# Designing a minibinder for a DUF306 domain-containing protein

The target is a DUF306 domain-containing protein from Campylobacterota.

Target sequence: MLTSKTLITTLLVSLCTSYLTAQTKSVDLDEIDGNWHLRTMDGKEVRKARAILDFDAKHMRLSGFDGCNPISGELKKSADTRIFSKLSTTPSECRQSIHRYVRKRLHKTVKEGFTVTKAKQNGVEGILIKSASHELFLKWMSS

Starting binder: SERRRRAFRAEFERLARRLGLDVDDPEVRAFIERVVDIEVESNLGDGEPVSPDDLDVASRAAAFPFARLARKRAA

Predicted structure:
């Protein structure tokens, strides 16, 4: 007959293992290497802005298009395994509000740090980028 | 719509040529069609014909995946 201590110990180990596994389910940068098209931002349809993130995992670089301008920067990892970058850009005119909306929030997302997970939205396979302020869903375009 | 597909295809063919890609190569052709599919799937333009502004933005954004393709094929 199992004692209460034995049952509790077995349950705690099982819970810790499951919890740790769930907490470490982040996508490696190598798994997202390539070019991704932004589809939604905070649940809002934003494909019209045509923002693109290009992850170069080998060189730890992020480049792309923020809806208004080309962007680039070095990717870094923080102590909590978040990914972040300080993006550079060449300013240009940005006339449409959806493009400015995306530019502002994309830069904030990347600067404050984010995690990446594989996801599926409305039958579309992609990645979900989450930061403290924003949630972005992107569809793979190319490697 | 098919008219929108043709407009984006023509623009992306011009972009591919500027980057030194052979648009008659099957891999390049398939790549062009994938990027066109993304443009038309998303309902990114509201009107017909495709506005010059939409073509310009689409071309500037697509320059990134096309440049990556061009670099890989040159390596």
């Amino acid at each position: 007959m199992l004692t209460s201590k034995t049952l509790i110990t077995t349950l705690l180990v099982s819970l810790c293992t499951s919890y740790l596994t769930a907490q470490t389910k982040s996508v490696d940068l190598d798994e997202i290497d390539g070019n991704w098209h932004l589809r939604t931002m905070d649940g809002k349809e934003v494909r019209k802005a045509r923002a693109i993130l290009d992850f170069d995992a080998k060189h730890m670089r992020l480049s792309g298009f923020d809806g208004c301008n080309p962007i680039s920067g070095e990717l870094k990892k923080s102590a909590d395994t978040r990914i972040f970058s300080k993006l550079s850009t060449t300013p240009s005119e940005c006339r449409q509000s959806i493009h400015r909306y995306v530019r502002k929030r994309l830069h904030k997302t990347v600067k404050e740090g984010f995690t990446v997970t594989k996801a599926k939205q409305n039958g579309v396979e992609g990645i979900l980028i989450k930061s403290a302020s924003h949630e972005l869903f992107l569809k793979w375009m190319s490697s | 719509s098919e008219r929108r597909r043709r407009a984006f295809r023509a623009e992306f063919e011009r972009l591919a040529r500027r980057l030194g890609l052979d648009v008659d190569d099957p891999e390049v052709r398939a790549f062009i069609e994938r990027v066109v599919d993304i443009e038309v799937e998303s309902n990114l333009g509201d009107g017909e014909p495709v506005s010059p502004d939409d073509l310009d933005v689409a071309s500037r954004a697509a320059a990134f995946p096309f440049a990556r393709l061009a670099r890989k094929r040159a390596a």

Every structure and binding outcome here is a computed prediction, with no affinity measurements behind it.

## Helix 3 and its surroundings

Which is predicted to bind more strongly, the starting binder or its F64V/K72R variant? The variant, which becomes the current lead. In binder helix 3, F64 lies against the target's G64, F65 and P70, whereas the smaller valine meets the target's D54 and G64. Farther along, K72 hydrogen-bonds to target S143, which the arginine only grazes. A compact side chain may fit position 64 better, but neither mutation can be credited alone.

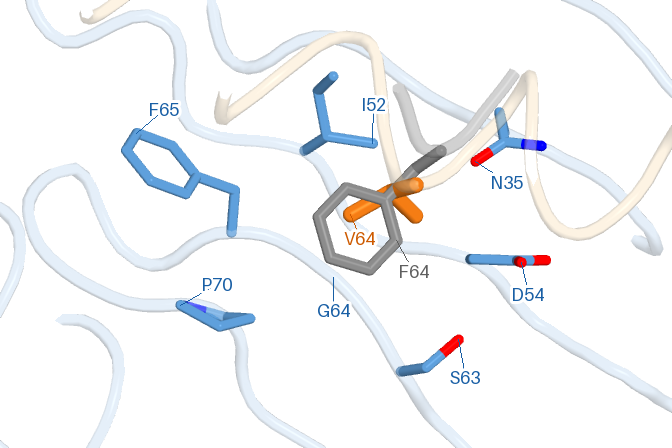
F64V near target I52, D54, G64 and F65, with the old side chain gray, the new one orange and target residues blue. The close-ups each come from a single predicted structure, whose polar contacts are dashed; the description keeps to bonds found in a majority of the models.

How does E39I/V64T stack up against the current lead? Roughly level in predicted binding, so the lead stays. In binder helix 2, isoleucine gives up E39's salt bridge to target R50 but still rests against that arginine, with a backbone hydrogen bond. Threonine, shaped much like valine, keeps position 64's contacts. The salt bridge appears dispensable.

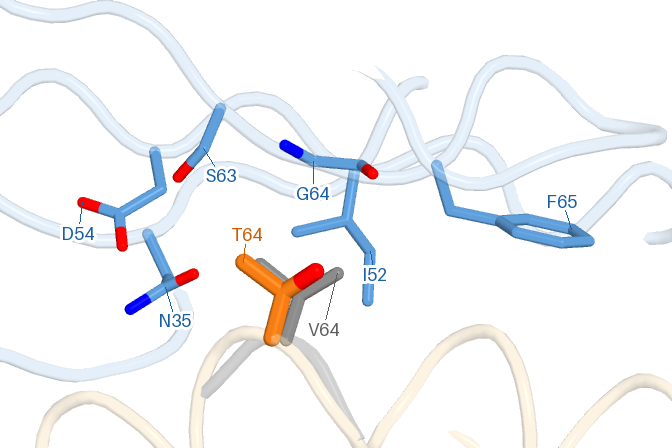
V64T near target I52, D54, G64 and F65.

Following D53Q/P65D, how does the binder compare with the current lead? It is predicted to bind better, and both mutations are carried forward. At the binder's position 53, glutamine loses a salt bridge to target R95 and just brushes Q96. At position 65, proline only leans on the target's N35 and M141, while aspartate hydrogen-bonds to N35 and H37 and still touches M141. These new bonds are a plausible source of the gain, though the mutations arrive together.

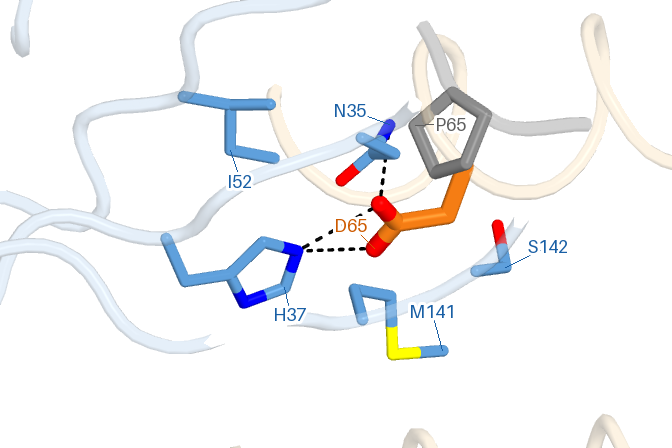
P65D near target N35, H37 and M141.

Does D56E/A63P reduce predicted affinity? No, it stays about the same, and the lead is kept. Neither position in binder helix 3 has a lasting target contact before or after, which may explain the tolerance, although proline usually strains a helix.

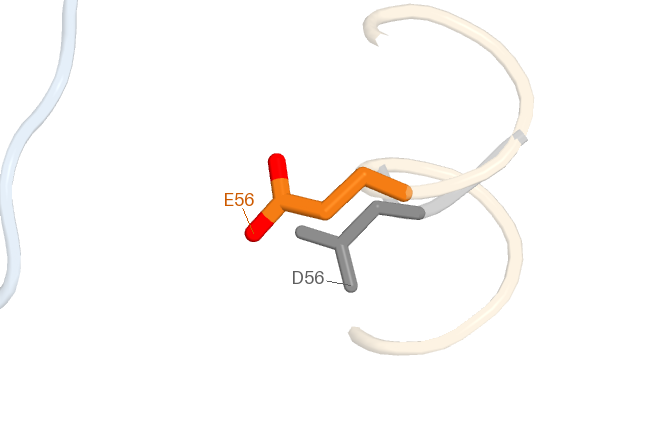
D56E, with no target residue close enough to be drawn.

## Helix 2 and the target's basic residues

Does modelled binding rise after F31E/E39M? No, it falls sharply. The binder's F31 rests on target M141, and glutamate hardly reaches it. Methionine at 39 loses the salt bridge to target R50 but makes the same contacts as the tolerated isoleucine. Suspicion therefore falls on putting a charge at the hydrophobic position 31, though that mutation is not tested alone.

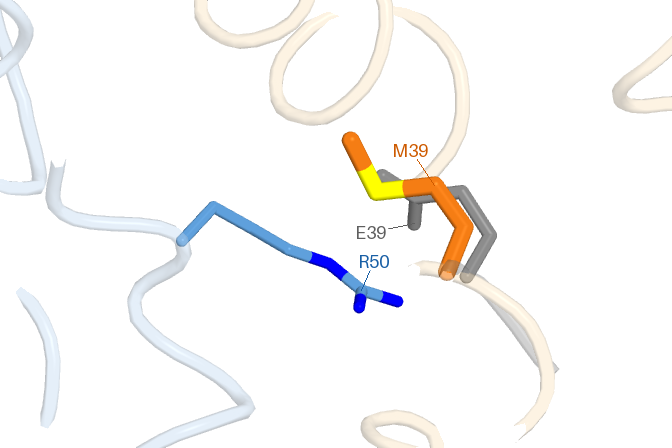
E39M beside target R50.

Is V23P/S42A predicted to be a stronger binder, a weaker one or no different? No different, so it is set aside. The binder's position 23 is in a loop and makes no steady target contact as either residue. In helix 2, alanine lies against target R47 as serine does, suggesting that the hydroxyl adds little.

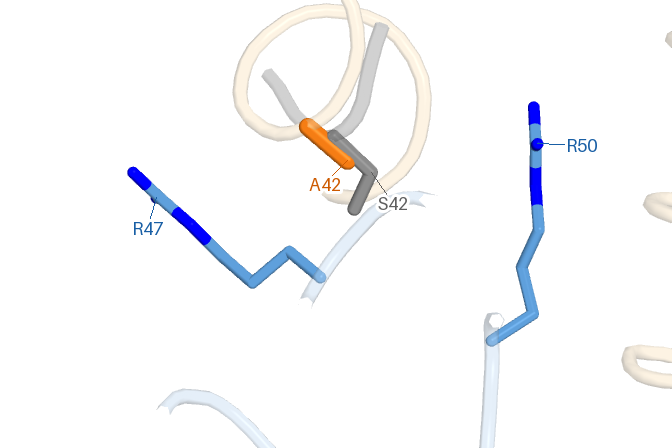
S42A near target R47 and R50.

Which is expected to bind more strongly, S42A/Q53D or the current lead? Neither; they look equivalent. The binder's A42 again touches target R47, and restoring aspartate at 53 restores the salt bridge to target R95. Since this reversal has no evident cost, P65D is the likelier source of the earlier gain.

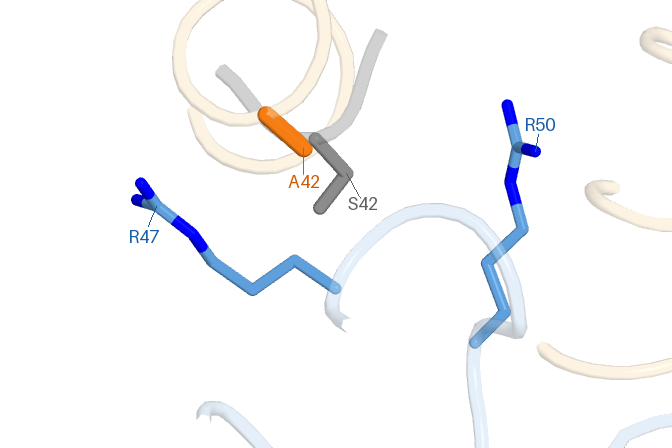
S42A beside target R47, with R50 nearby.

## The surface around target N35, H37 and M141

Where does R34E/D65E stand against the current lead? Far behind in predicted binding. In binder helix 2, R34 lies along target M141 and hydrogen-bonds to its backbone; glutamate keeps the touch but bonds to target S143 instead. The binder's E65 still bonds to target N35 and H37, yet its neighbor R68 loses contact with target G34 and S143 and its bond to the F55 backbone. The charge reversal or the longer acid may disturb this network.

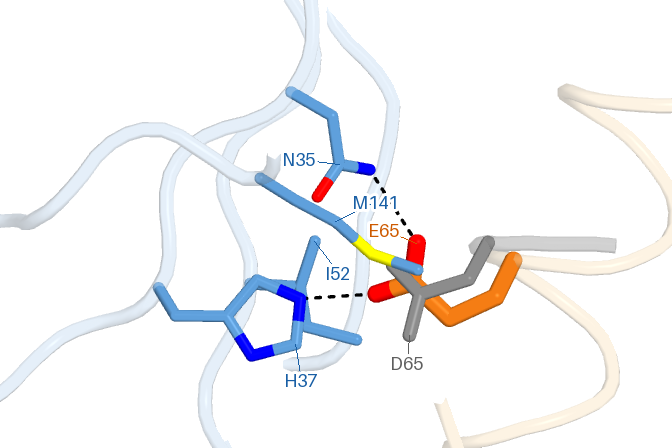
D65E near target N35, H37, I52 and M141.

After D65L/R68H, how does the binder compare with the current lead? It is predicted to bind much worse. Leucine at 65 touches the target's N35, I52 and M141 but cannot make aspartate's hydrogen bonds. The binder's R68 forms a salt bridge with target D54 and bonds to the F55 backbone. The shorter, mostly neutral histidine offers hydrogen bonds to target D54 and the S143 backbone instead. Either weakened polar anchor could account for the drop.

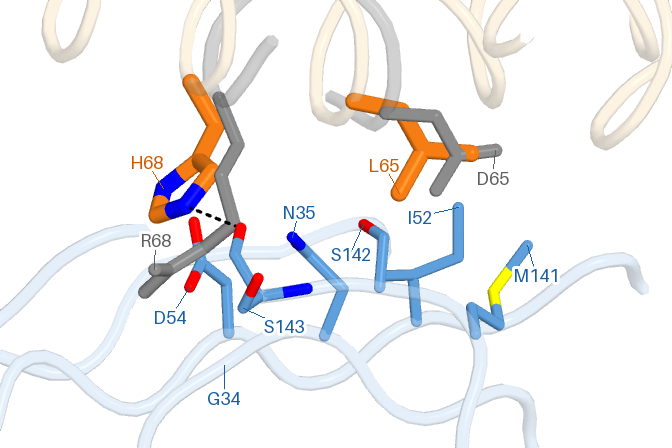
R68H and D65L near target N35, I52, D54, M141 and S143.

Does V35M/I38L lower predicted affinity? No, it leaves it about as is, and the lead stays. In binder helix 2, methionine at 35 reaches target M141, which valine only skims. Leucine at 38 keeps isoleucine's contact with target M141 but loses H37. Both positions remain hydrophobic, and the gain and loss may offset each other.

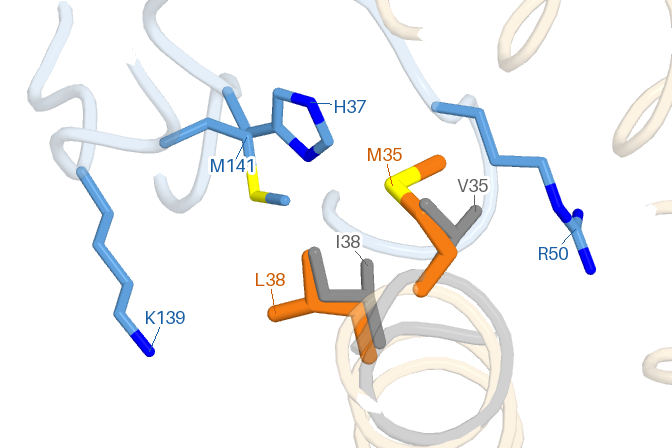
I38L and V35M near target H37 and M141.

## Charged contacts and the packing between them

Does computed binding rise after S42D/V64L? No, it stays flat. The binder's D42 turns a simple contact with target R47 into salt bridges with R39, R47 and K139, while L64 touches target I52 and G64 as valine does. The new charge pairs bring no net benefit, perhaps because exposed charges are already well served by water.

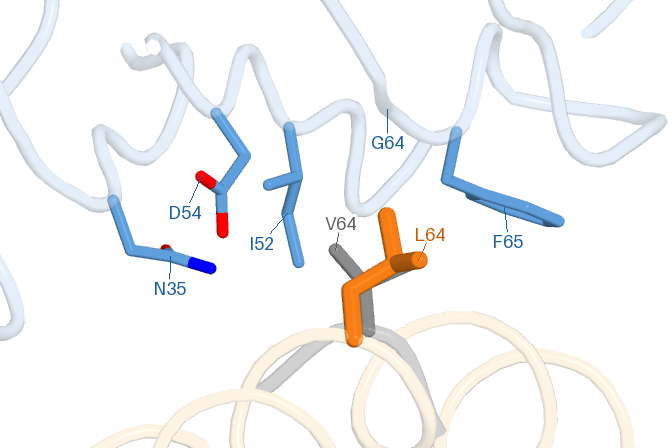
V64L near target I52, G64 and F65.

Does the prediction class E39K/R68Q as stronger, weaker or unchanged? Weaker. Lysine at the binder's position 39 loses the salt bridge and packing with target R50, leaving a backbone hydrogen bond. Glutamine at 68 scarcely meets target N35 and D54, giving up arginine's salt bridge and its bond to the target's F55 backbone. That loss is a likely cost, although placing lysine near an arginine may also hurt.

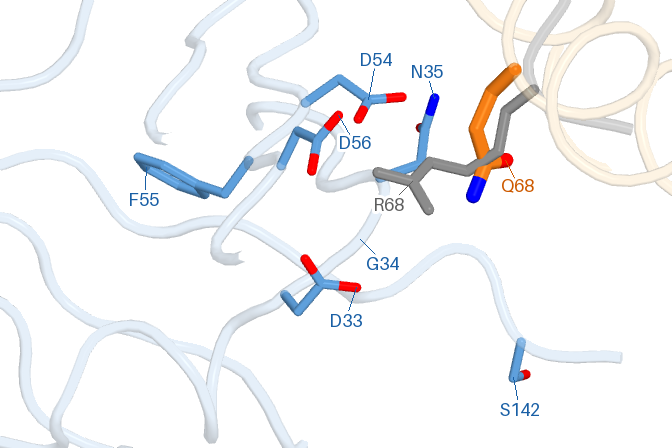
R68Q near target N35, D54 and F55.

Which is predicted to bind more strongly, I38M/A61L or the current lead? The lead, by a wide margin. In the lead, the binder's I38 sits against target H37 and M141, and its A61 against target F65. The variant cannot be placed reliably on the target, so there are no new contacts to explain the result. Crowding at position 61 is one possibility.

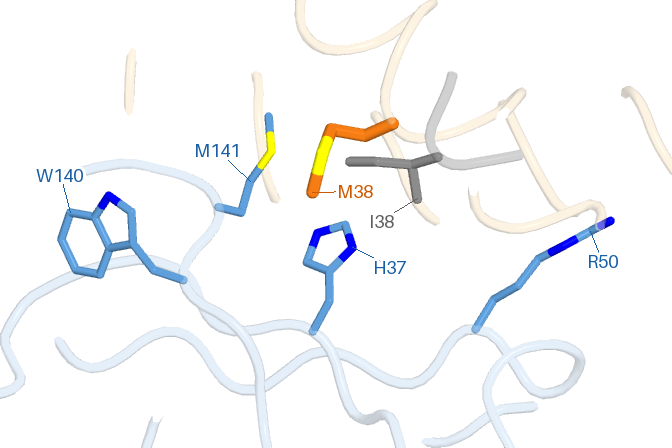
I38M near target H37, R50 and M141.

## Where both helices meet target M141

How does F31M/R34L fare against the current lead? It falls behind in modelled binding. Both new binder side chains still touch target M141, but leucine cannot make R34's hydrogen bond to that residue's backbone. The binder's I38 also loses target H37. Hydrophobic contact alone may not replace what arginine supplies.

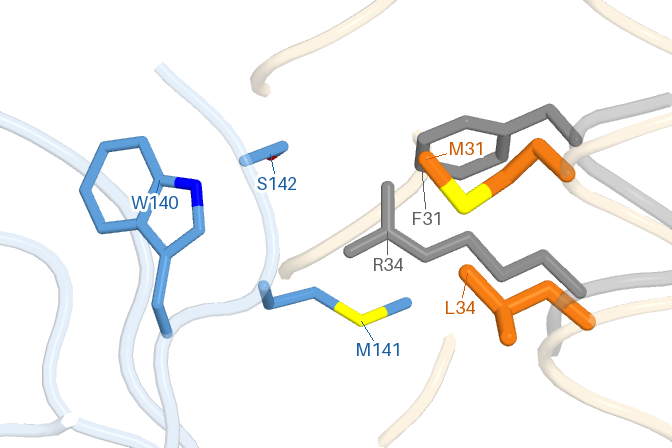
R34L and F31M near target W140, M141 and S142.

With A61F/D65T, how does the binder compare with the current lead? It is predicted to bind far worse. Phenylalanine at 61 spreads beyond target F65 to R50, I52 and M141. Threonine at 65 touches target I52 and M141 but lacks the bonds to N35 and H37. Meanwhile, the binder's F31 and R34 lose their packing against target M141. The ring may push its neighbors aside, though losing aspartate could also explain the fall.

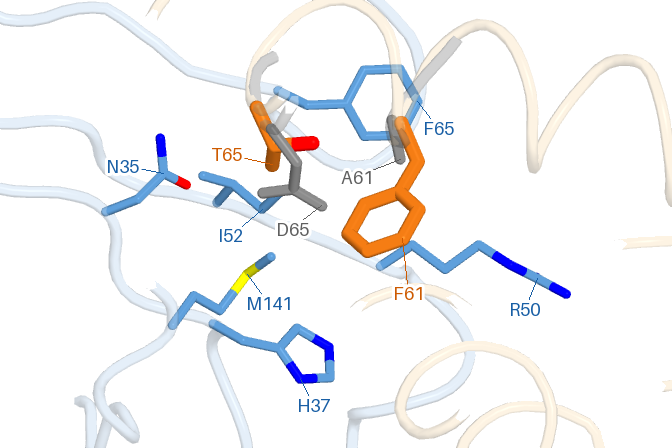
A61F and D65T near target N35, H37, I52, F65 and M141.

Does R34Q/D65P reduce expected affinity? Yes, it does. The binder's Q34 keeps the hydrogen bond to the backbone of target M141 but no longer lies along that residue. Proline at 65 merely touches target N35, losing the bonds to N35 and H37. This fits a preference for aspartate, without separating the two mutations.

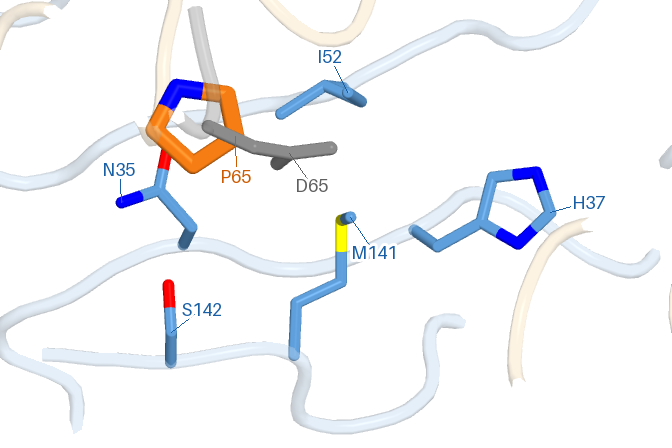
D65P near target N35, H37 and M141.

Does predicted binding rise after F31M/D54R? No, it holds level, and the lead is kept. The binder's M31 makes only glancing contact with target M141 and S142. In binder helix 3, D54 hardly touches target Q96, whereas arginine reaches the backbone of target K48 with a hydrogen bond. Unless that bond masks a loss, methionine is tolerated at 31, which points toward R34L as the cost in F31M/R34L.

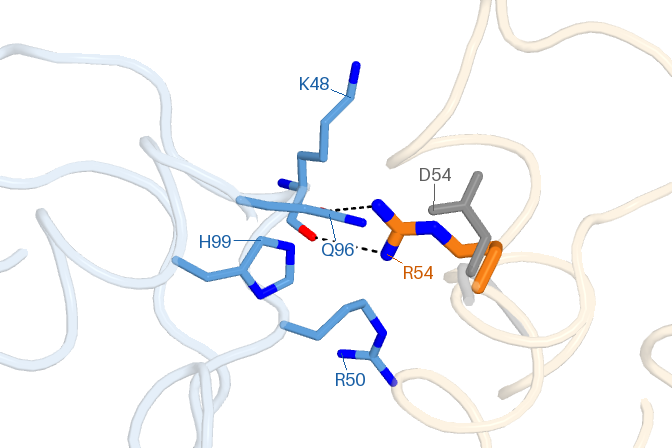
D54R near target K48, R50, Q96 and H99.

## What this target asks of a binder

The best design carries D53Q/F64V/P65D/K72R. It is predicted to bind far better than the start, with a confidently modelled interface.

Best design: SERRRRAFRAEFERLARRLGLDVDDPEVRAFIERVVDIEVESNLGDGEPVSPQDLDVASRAAAVDFARLARRRAA

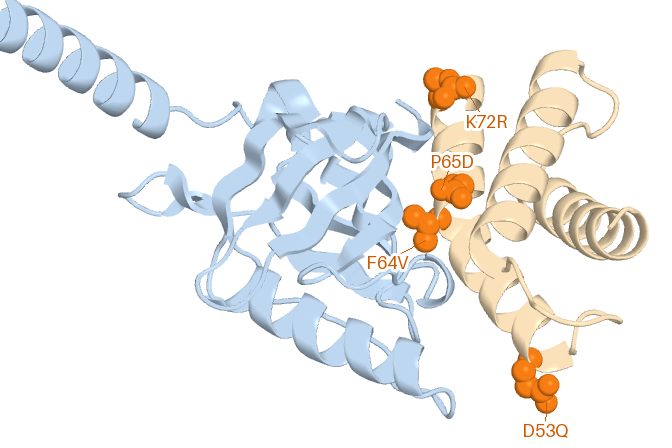
The whole final complex, with the target pale blue, the binder pale orange and the side chains that differ from the start as orange spheres.

The predictions favor two polar anchors on binder helix 3: aspartate at 65, bonding to target N35 and H37, and arginine at 68, meeting target D54 and the F55 backbone. On helix 2, they favor arginine at 34 and hydrophobic side chains at 31 and 38, gathered around target M141. Position 61 appears to need a small residue against target F65, while position 64, near target I52 and G64, accepts valine, threonine or leucine. Salt bridges from binder positions 39, 42 and 53 seem optional.

The changes to avoid are replacing the binder's R34, D65 or R68, putting an acid at 31 and adding bulk at 61. Each appears only in designs predicted to bind worse, but always with a second mutation, so its individual cost remains an inference.